A methionine lies at the centre of this binding site, on a helix that presents leucines and threonines and ends in a cluster of arginines. The target is an RNA polymerase sigma factor 70 region 4 type 2 domain-containing protein from Novosphingobium, and the design is a 72-residue minibinder. All structures and binding outcomes here are computed, not measured.

Target sequence: MSRQPSRRALLRAERRGLSRMTPFQREVFLTLRIETVSYAELARHHGVGVGEIETAFTQALLILMRCVREREPWWRRLWPW

Starting binder sequence: QKVDFVKLAREAMESKEAYQKFINEVVEALPPSKREEFRKGLESLLEAEKSEEDKKEVIIAIAFIFSDIPQQ

The binder meets the target mainly through its third and fourth helices and nearby loops, with F38, L42, L45 and I62 gathered around that methionine, target M65. Every edit is to the binder. Each mutant is compared with the parent, the best design up to that point.

The first mutant, P70G, replaces a proline in the binder's tail that rests against target R33. It is strongly disfavored by the calculation. Glycine makes no lasting contact, and the tail probably suffers from losing both the ring's packing surface and its rigidity.

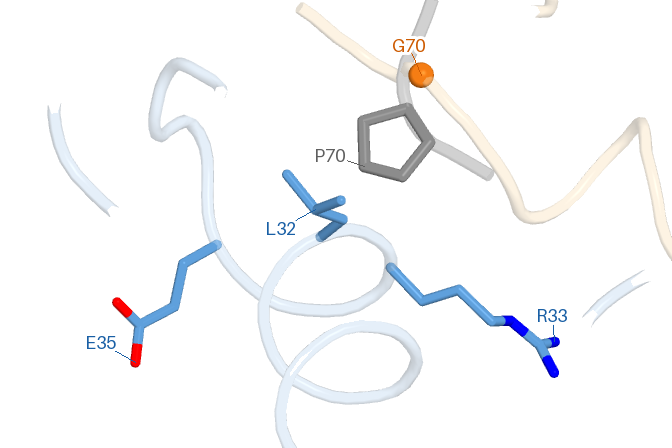
P70G near target L32, R33 and E35, with the old side chain gray, the new one orange and target residues blue. Only one of the repeated predictions is pictured each time, with dashes for its possible hydrogen bonds; the text follows the consensus of the predictions, so the two can differ.

I65L changes a helix 4 residue that packs against target L64. Predicted binding is reduced. Leucine touches the same partner, so the contacts do not explain the loss, though isoleucine's branching may fit this space better.

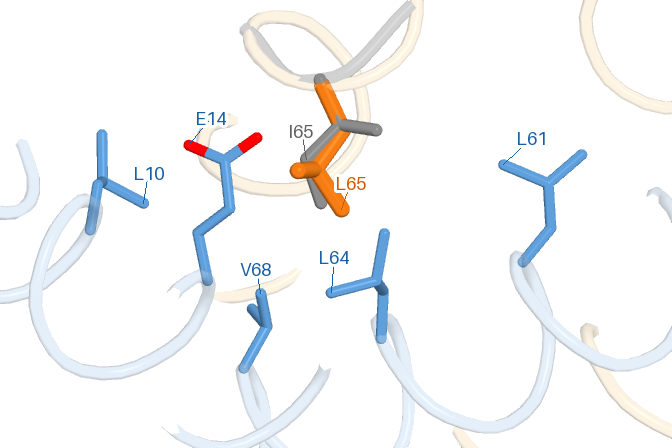
I65L among target L10, L61, L64 and V68.

V58D puts an acid in helix 4 where valine lies against target R69. The mutant is a poorer predicted binder. Aspartate forms a salt bridge with target R71 but leaves R69, and binder E57 stops packing on R71. The new charge pair apparently does not repay the lost packing.

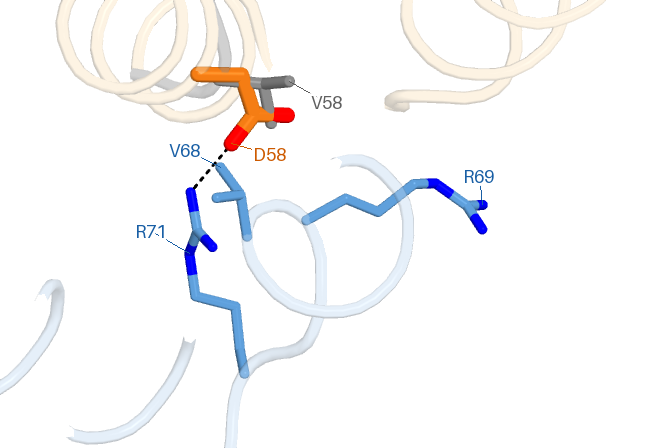
V58D beside target V68, R69 and R71.

D54R reverses the charge of a helix 4 residue that forms a salt bridge with target R3. The edit is predicted to strengthen binding, and this mutant becomes the parent. Arginine hydrogen-bonds to the backbone of target V68, R69 and E70, while binder E57 loses its salt bridge to target R71. Exposed carbonyls at a helix end suit a positive donor, although removing the acid may itself help.

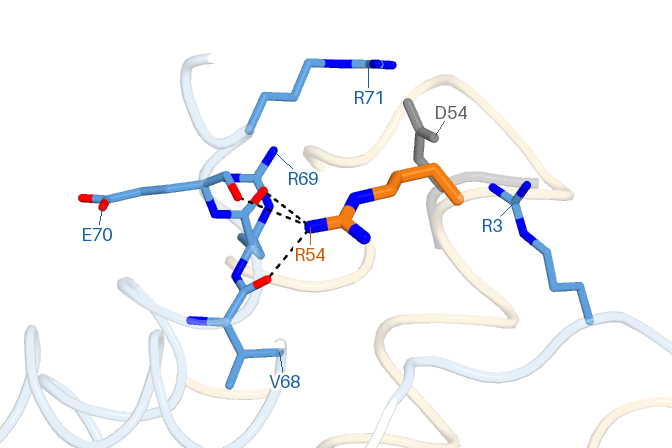
D54R with target R3, V68, R69, E70 and R71.

The next mutant combines R10Q, L45I and R54N. Binder R10 grazes target M1, L45 packs on target M65, R66 and R69, and R54 holds the backbone bonds just described. Predicted binding is essentially unchanged, and the parent stays. I45 keeps leucine's packing partners, while Q10 and N54 only brush the target. The arginine's bonds therefore seem dispensable, unless the other edits compensate.

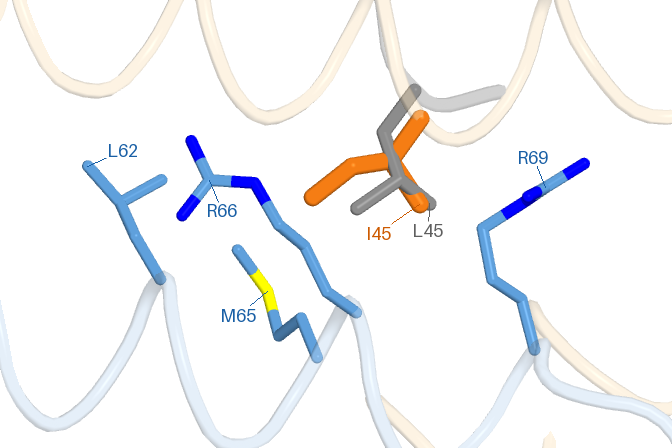
L45I against target L62, M65, R66 and R69.

F38A, F66W and P70A together alter residues that touch the target's central helix (T58, L61, L62 and M65), its L61 and its R33, respectively. The mutant is far less likely to bind, by the model, which finds no reliable placement for it. Lost packing at 38 and 70 or crowding at 66 could each contribute.

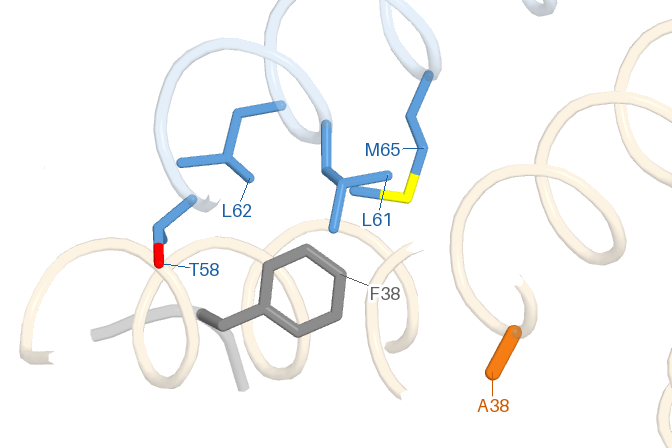
F38A laid onto the parent's pose, with target T58, L61, L62 and M65.

P31N, E49D and I69L are all loop edits. Binder P31 packs on target Y39 and E54, E49 pairs with target R69, and I69 lies on target F57. Predicted binding falls sharply. N31 adds a hydrogen bond to E54 and L69 also reaches target R33, but the shorter D49 loses the salt bridge, and binder L30 and F66 come away from target L61. Weaker anchoring may outweigh the additions, though no single edit can be blamed.

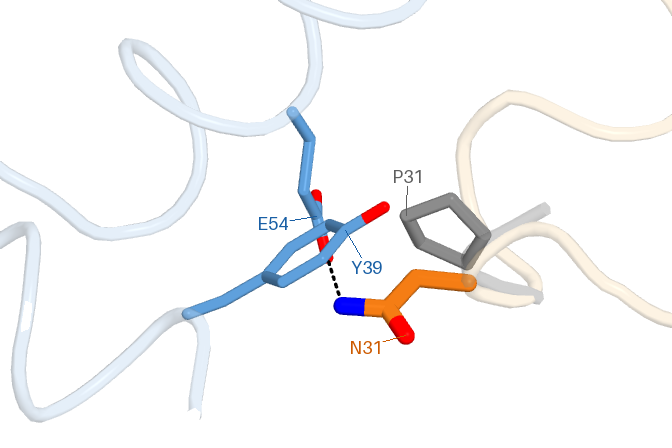
P31N next to target Y39 and E54.

K34Q removes the charge from a helix 3 residue that packs on target E54, T55 and T58 and hydrogen-bonds to T55. The calculation shows no clear preference, so the parent is kept. Glutamine hydrogen-bonds to both threonines, suggesting that this polar patch does not need a positive partner.

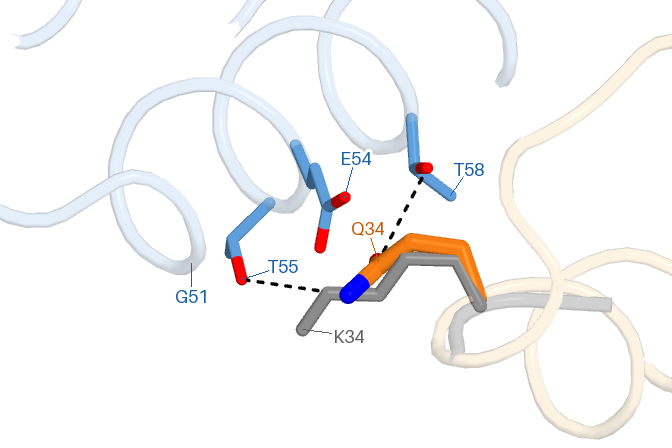
K34Q with target G51, E54, T55 and T58.

F38Y adds a hydroxyl to the helix 3 ring that sits among target T58, L61, L62 and M65. It is predicted to weaken binding greatly. Tyrosine loses the M65 contact, and binder L30 slips off T58 and L61. The likely cause is a polar group forced into a close-fitting, largely nonpolar patch.

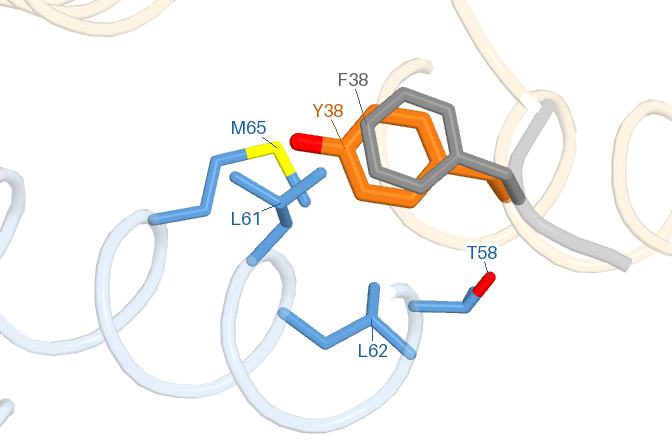
F38Y among target T58, L61, L62 and M65.

K34R, F64Q and F66Y change the lysine at the threonine patch and the helix 4 phenylalanines that touch target L10 and L61, respectively. The result is a much poorer predicted binder. R34 reaches the backbone of target G51 but leaves T58, Q64 stays on L10, and Y66 shifts from L61 to target M65. Polar groups facing leucines are a plausible cause, but the edits are not separated.

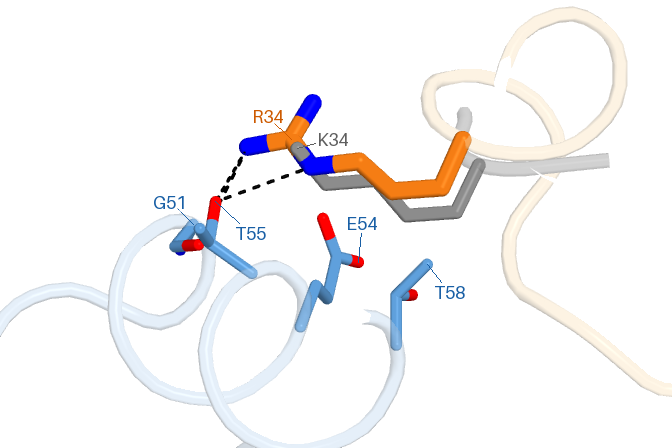
K34R near target G51, E54, T55 and T58.

K34E, F38M and L42I all fall in helix 3, affecting the lysine on target T55, the ring on the central patch and a leucine that grazes target L62. Predicted binding holds about level, and the edits are not carried forward. E34 hydrogen-bonds to target T55 and T58, M38 packs on target L61, L62 and M65, and I42 also meets M65. In this combination, at least, a flexible nonpolar chain can stand in for the ring.

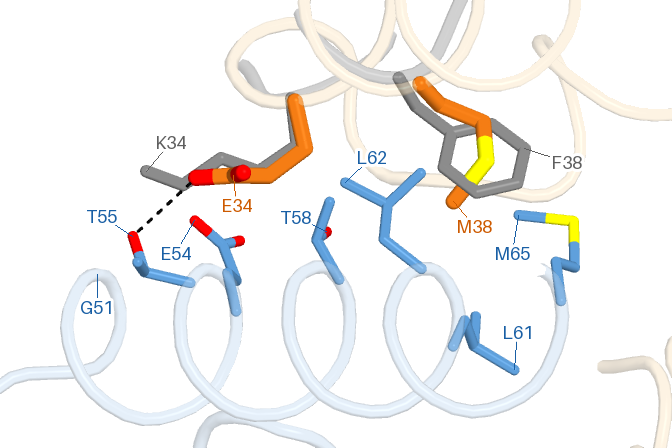
K34E and F38M along target E54, T55, T58, L61, L62 and M65.

In the mutant carrying L45K, E49D and I60V, the original leucine covers target M65, R66 and R69, the glutamate pairs with R69, and the isoleucine touches target P5. The calculation disfavors it heavily. D49 retains the salt bridge and V60 still touches P5, but K45 keeps only R69. Lost nonpolar cover and a positive charge beside arginines make L45K a reasonable, unproven suspect.

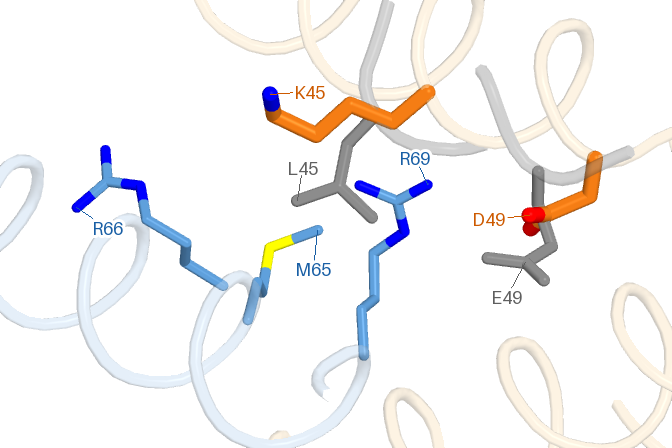
L45K and E49D facing target M65, R66 and R69.

A61F enlarges a small helix 4 residue that touches target V68. The mutant is less likely to bind, by the model. The ring reaches target L10, A13, E14, L64 and V68, yet binder L45 loses its packing on target R66 and its backbone bond to R69. The extra bulk may push the neighbouring interface out of position.

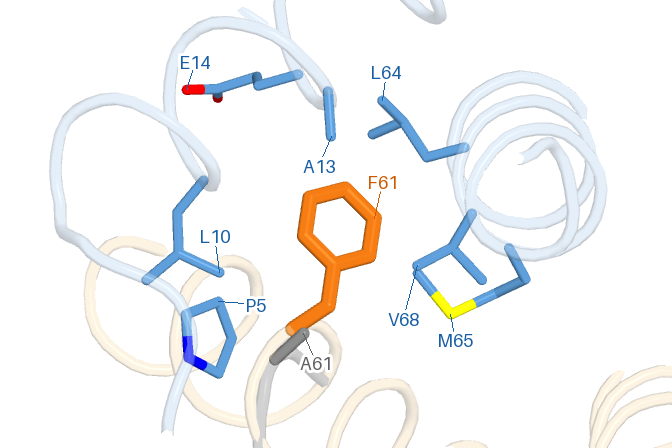
A61F among target L10, A13, E14, L64 and V68.

K34Q and L45I now return with F64M, changing the residues that face the target's threonines, its M65 to R69 stretch and its L10. Predicted binding is improved, and this mutant becomes the parent. Q34 hydrogen-bonds to target T58, while I45 and M64 keep their predecessors' partners. Binder D68 gains a salt bridge to target R7, E49 packs on target R69, and I60 reaches target Q4. A subtly better fit is plausible, but since K34Q alone is neutral and the others are never tested alone, the credit belongs to the set.

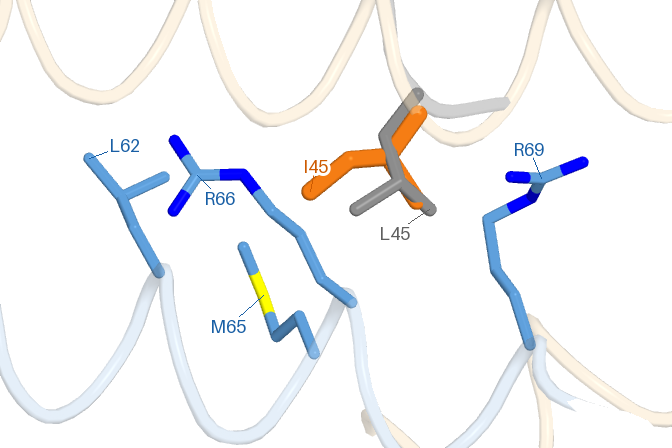
L45I beside target L62, M65, R66 and R69.

L30V shortens a loop residue that packs on target T58 and L61. The edit leaves predicted binding about the same and is not retained. Valine makes only glancing contact with both, so close packing here seems to contribute little.

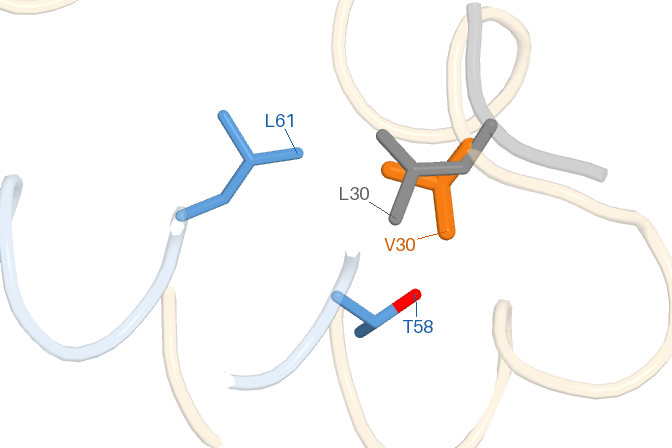
L30V near target T58 and L61.

Q34K, E49Q and K55Q alter the glutamine bonded to target T58, the glutamate paired with target R69 and a lysine with no persistent target contact. Together they are predicted to weaken binding. K34 bonds to target T55 again, Q49 loses the salt bridge, and binder I45 loses its backbone bond to R69. Because lysine and glutamine at 34 were interchangeable earlier, the looser hold on R69 is the likelier explanation.

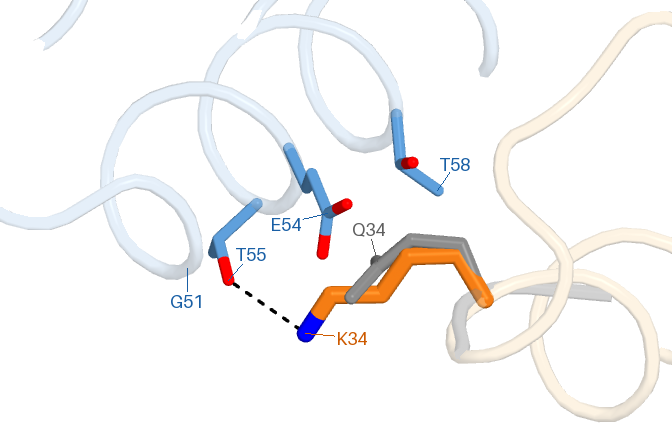
Q34K with target G51, E54, T55 and T58.

E36P, G41E and A61S change a residue clear of the target, a glycine that skims target L62 and the alanine on target V68. The mutant is neither favored nor disfavored, and the parent stands. P36 stays clear, S61 still touches V68, and E41 packs on L62 and forms a salt bridge with target R66. Losses elsewhere, including the bond from binder E37 to target Q59, may offset that gain.

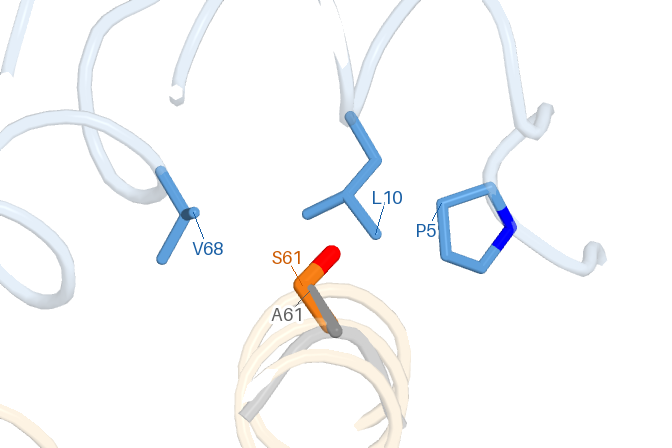
A61S near target P5, L10 and V68.

I45A, E49W and E53K replace the isoleucine on target M65, R66 and R69 and the glutamates paired with target R69 and R3, respectively. Predicted binding is greatly reduced, and the model cannot place the binder with confidence. Removing nonpolar cover and both acids from an arginine-rich surface probably accounts for this, in unknown proportions.

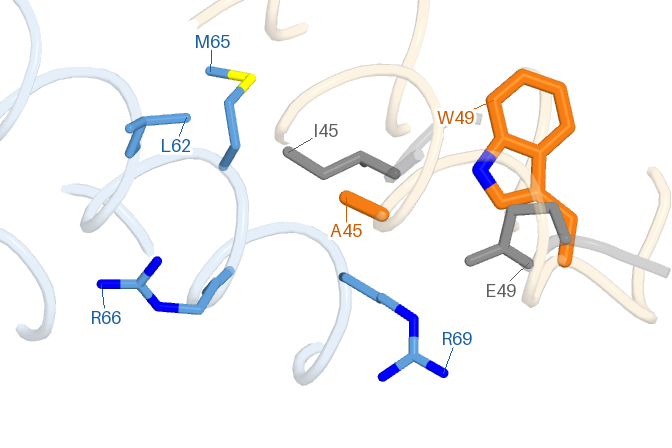
I45A and E49W with target L62, M65, R66 and R69.

The best predicted binder overall carries K34Q, L45I, D54R and F64M. It is favored over the starting design, and its interface is modelled with confidence.

Final binder sequence: QKVDFVKLAREAMESKEAYQKFINEVVEALPPSQREEFRKGLESILEAEKSEERKKEVIIAIAMIFSDIPQQ

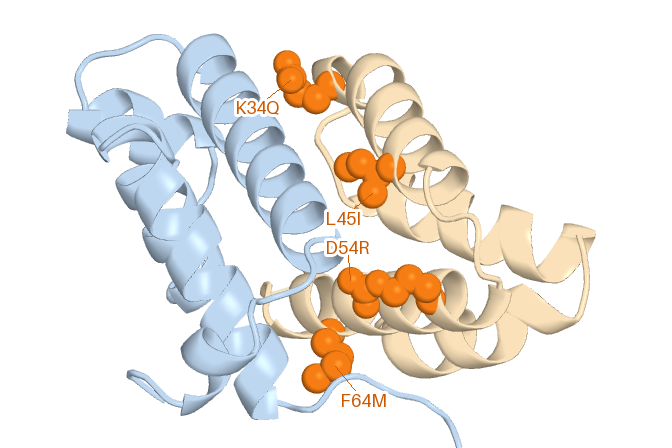
The whole final complex, with the target pale blue, the binder pale orange and side chains that differ from the start as orange spheres.

For this target, the predictions favor nonpolar cover over its L61, L62 and M65. That means phenylalanine, or possibly methionine, at binder position 38, leucine or isoleucine at 45 and, on evidence from combined edits, phenylalanine at 66. Along helix 4 they favor valine at 58, a small residue at 61 and isoleucine at 65, followed by proline at 70 in the tail. Methionine at 64 is part of the best combination.

Around this core, the predictions favor arginine over aspartate at binder position 54 and, less certainly, glutamate at 49 facing target R69. Position 34 accepts polar side chains of differing charge that can hydrogen-bond to the target's threonines, and position 30 tolerates shortening. The edits to avoid are a hydroxyl on the ring at 38, an acid at 58, bulk at 61, leucine at 65, glycine at 70 and probably lysine or alanine at 45. In these models, an added salt bridge or a wider contact patch does not make up for disturbing the packing already in place.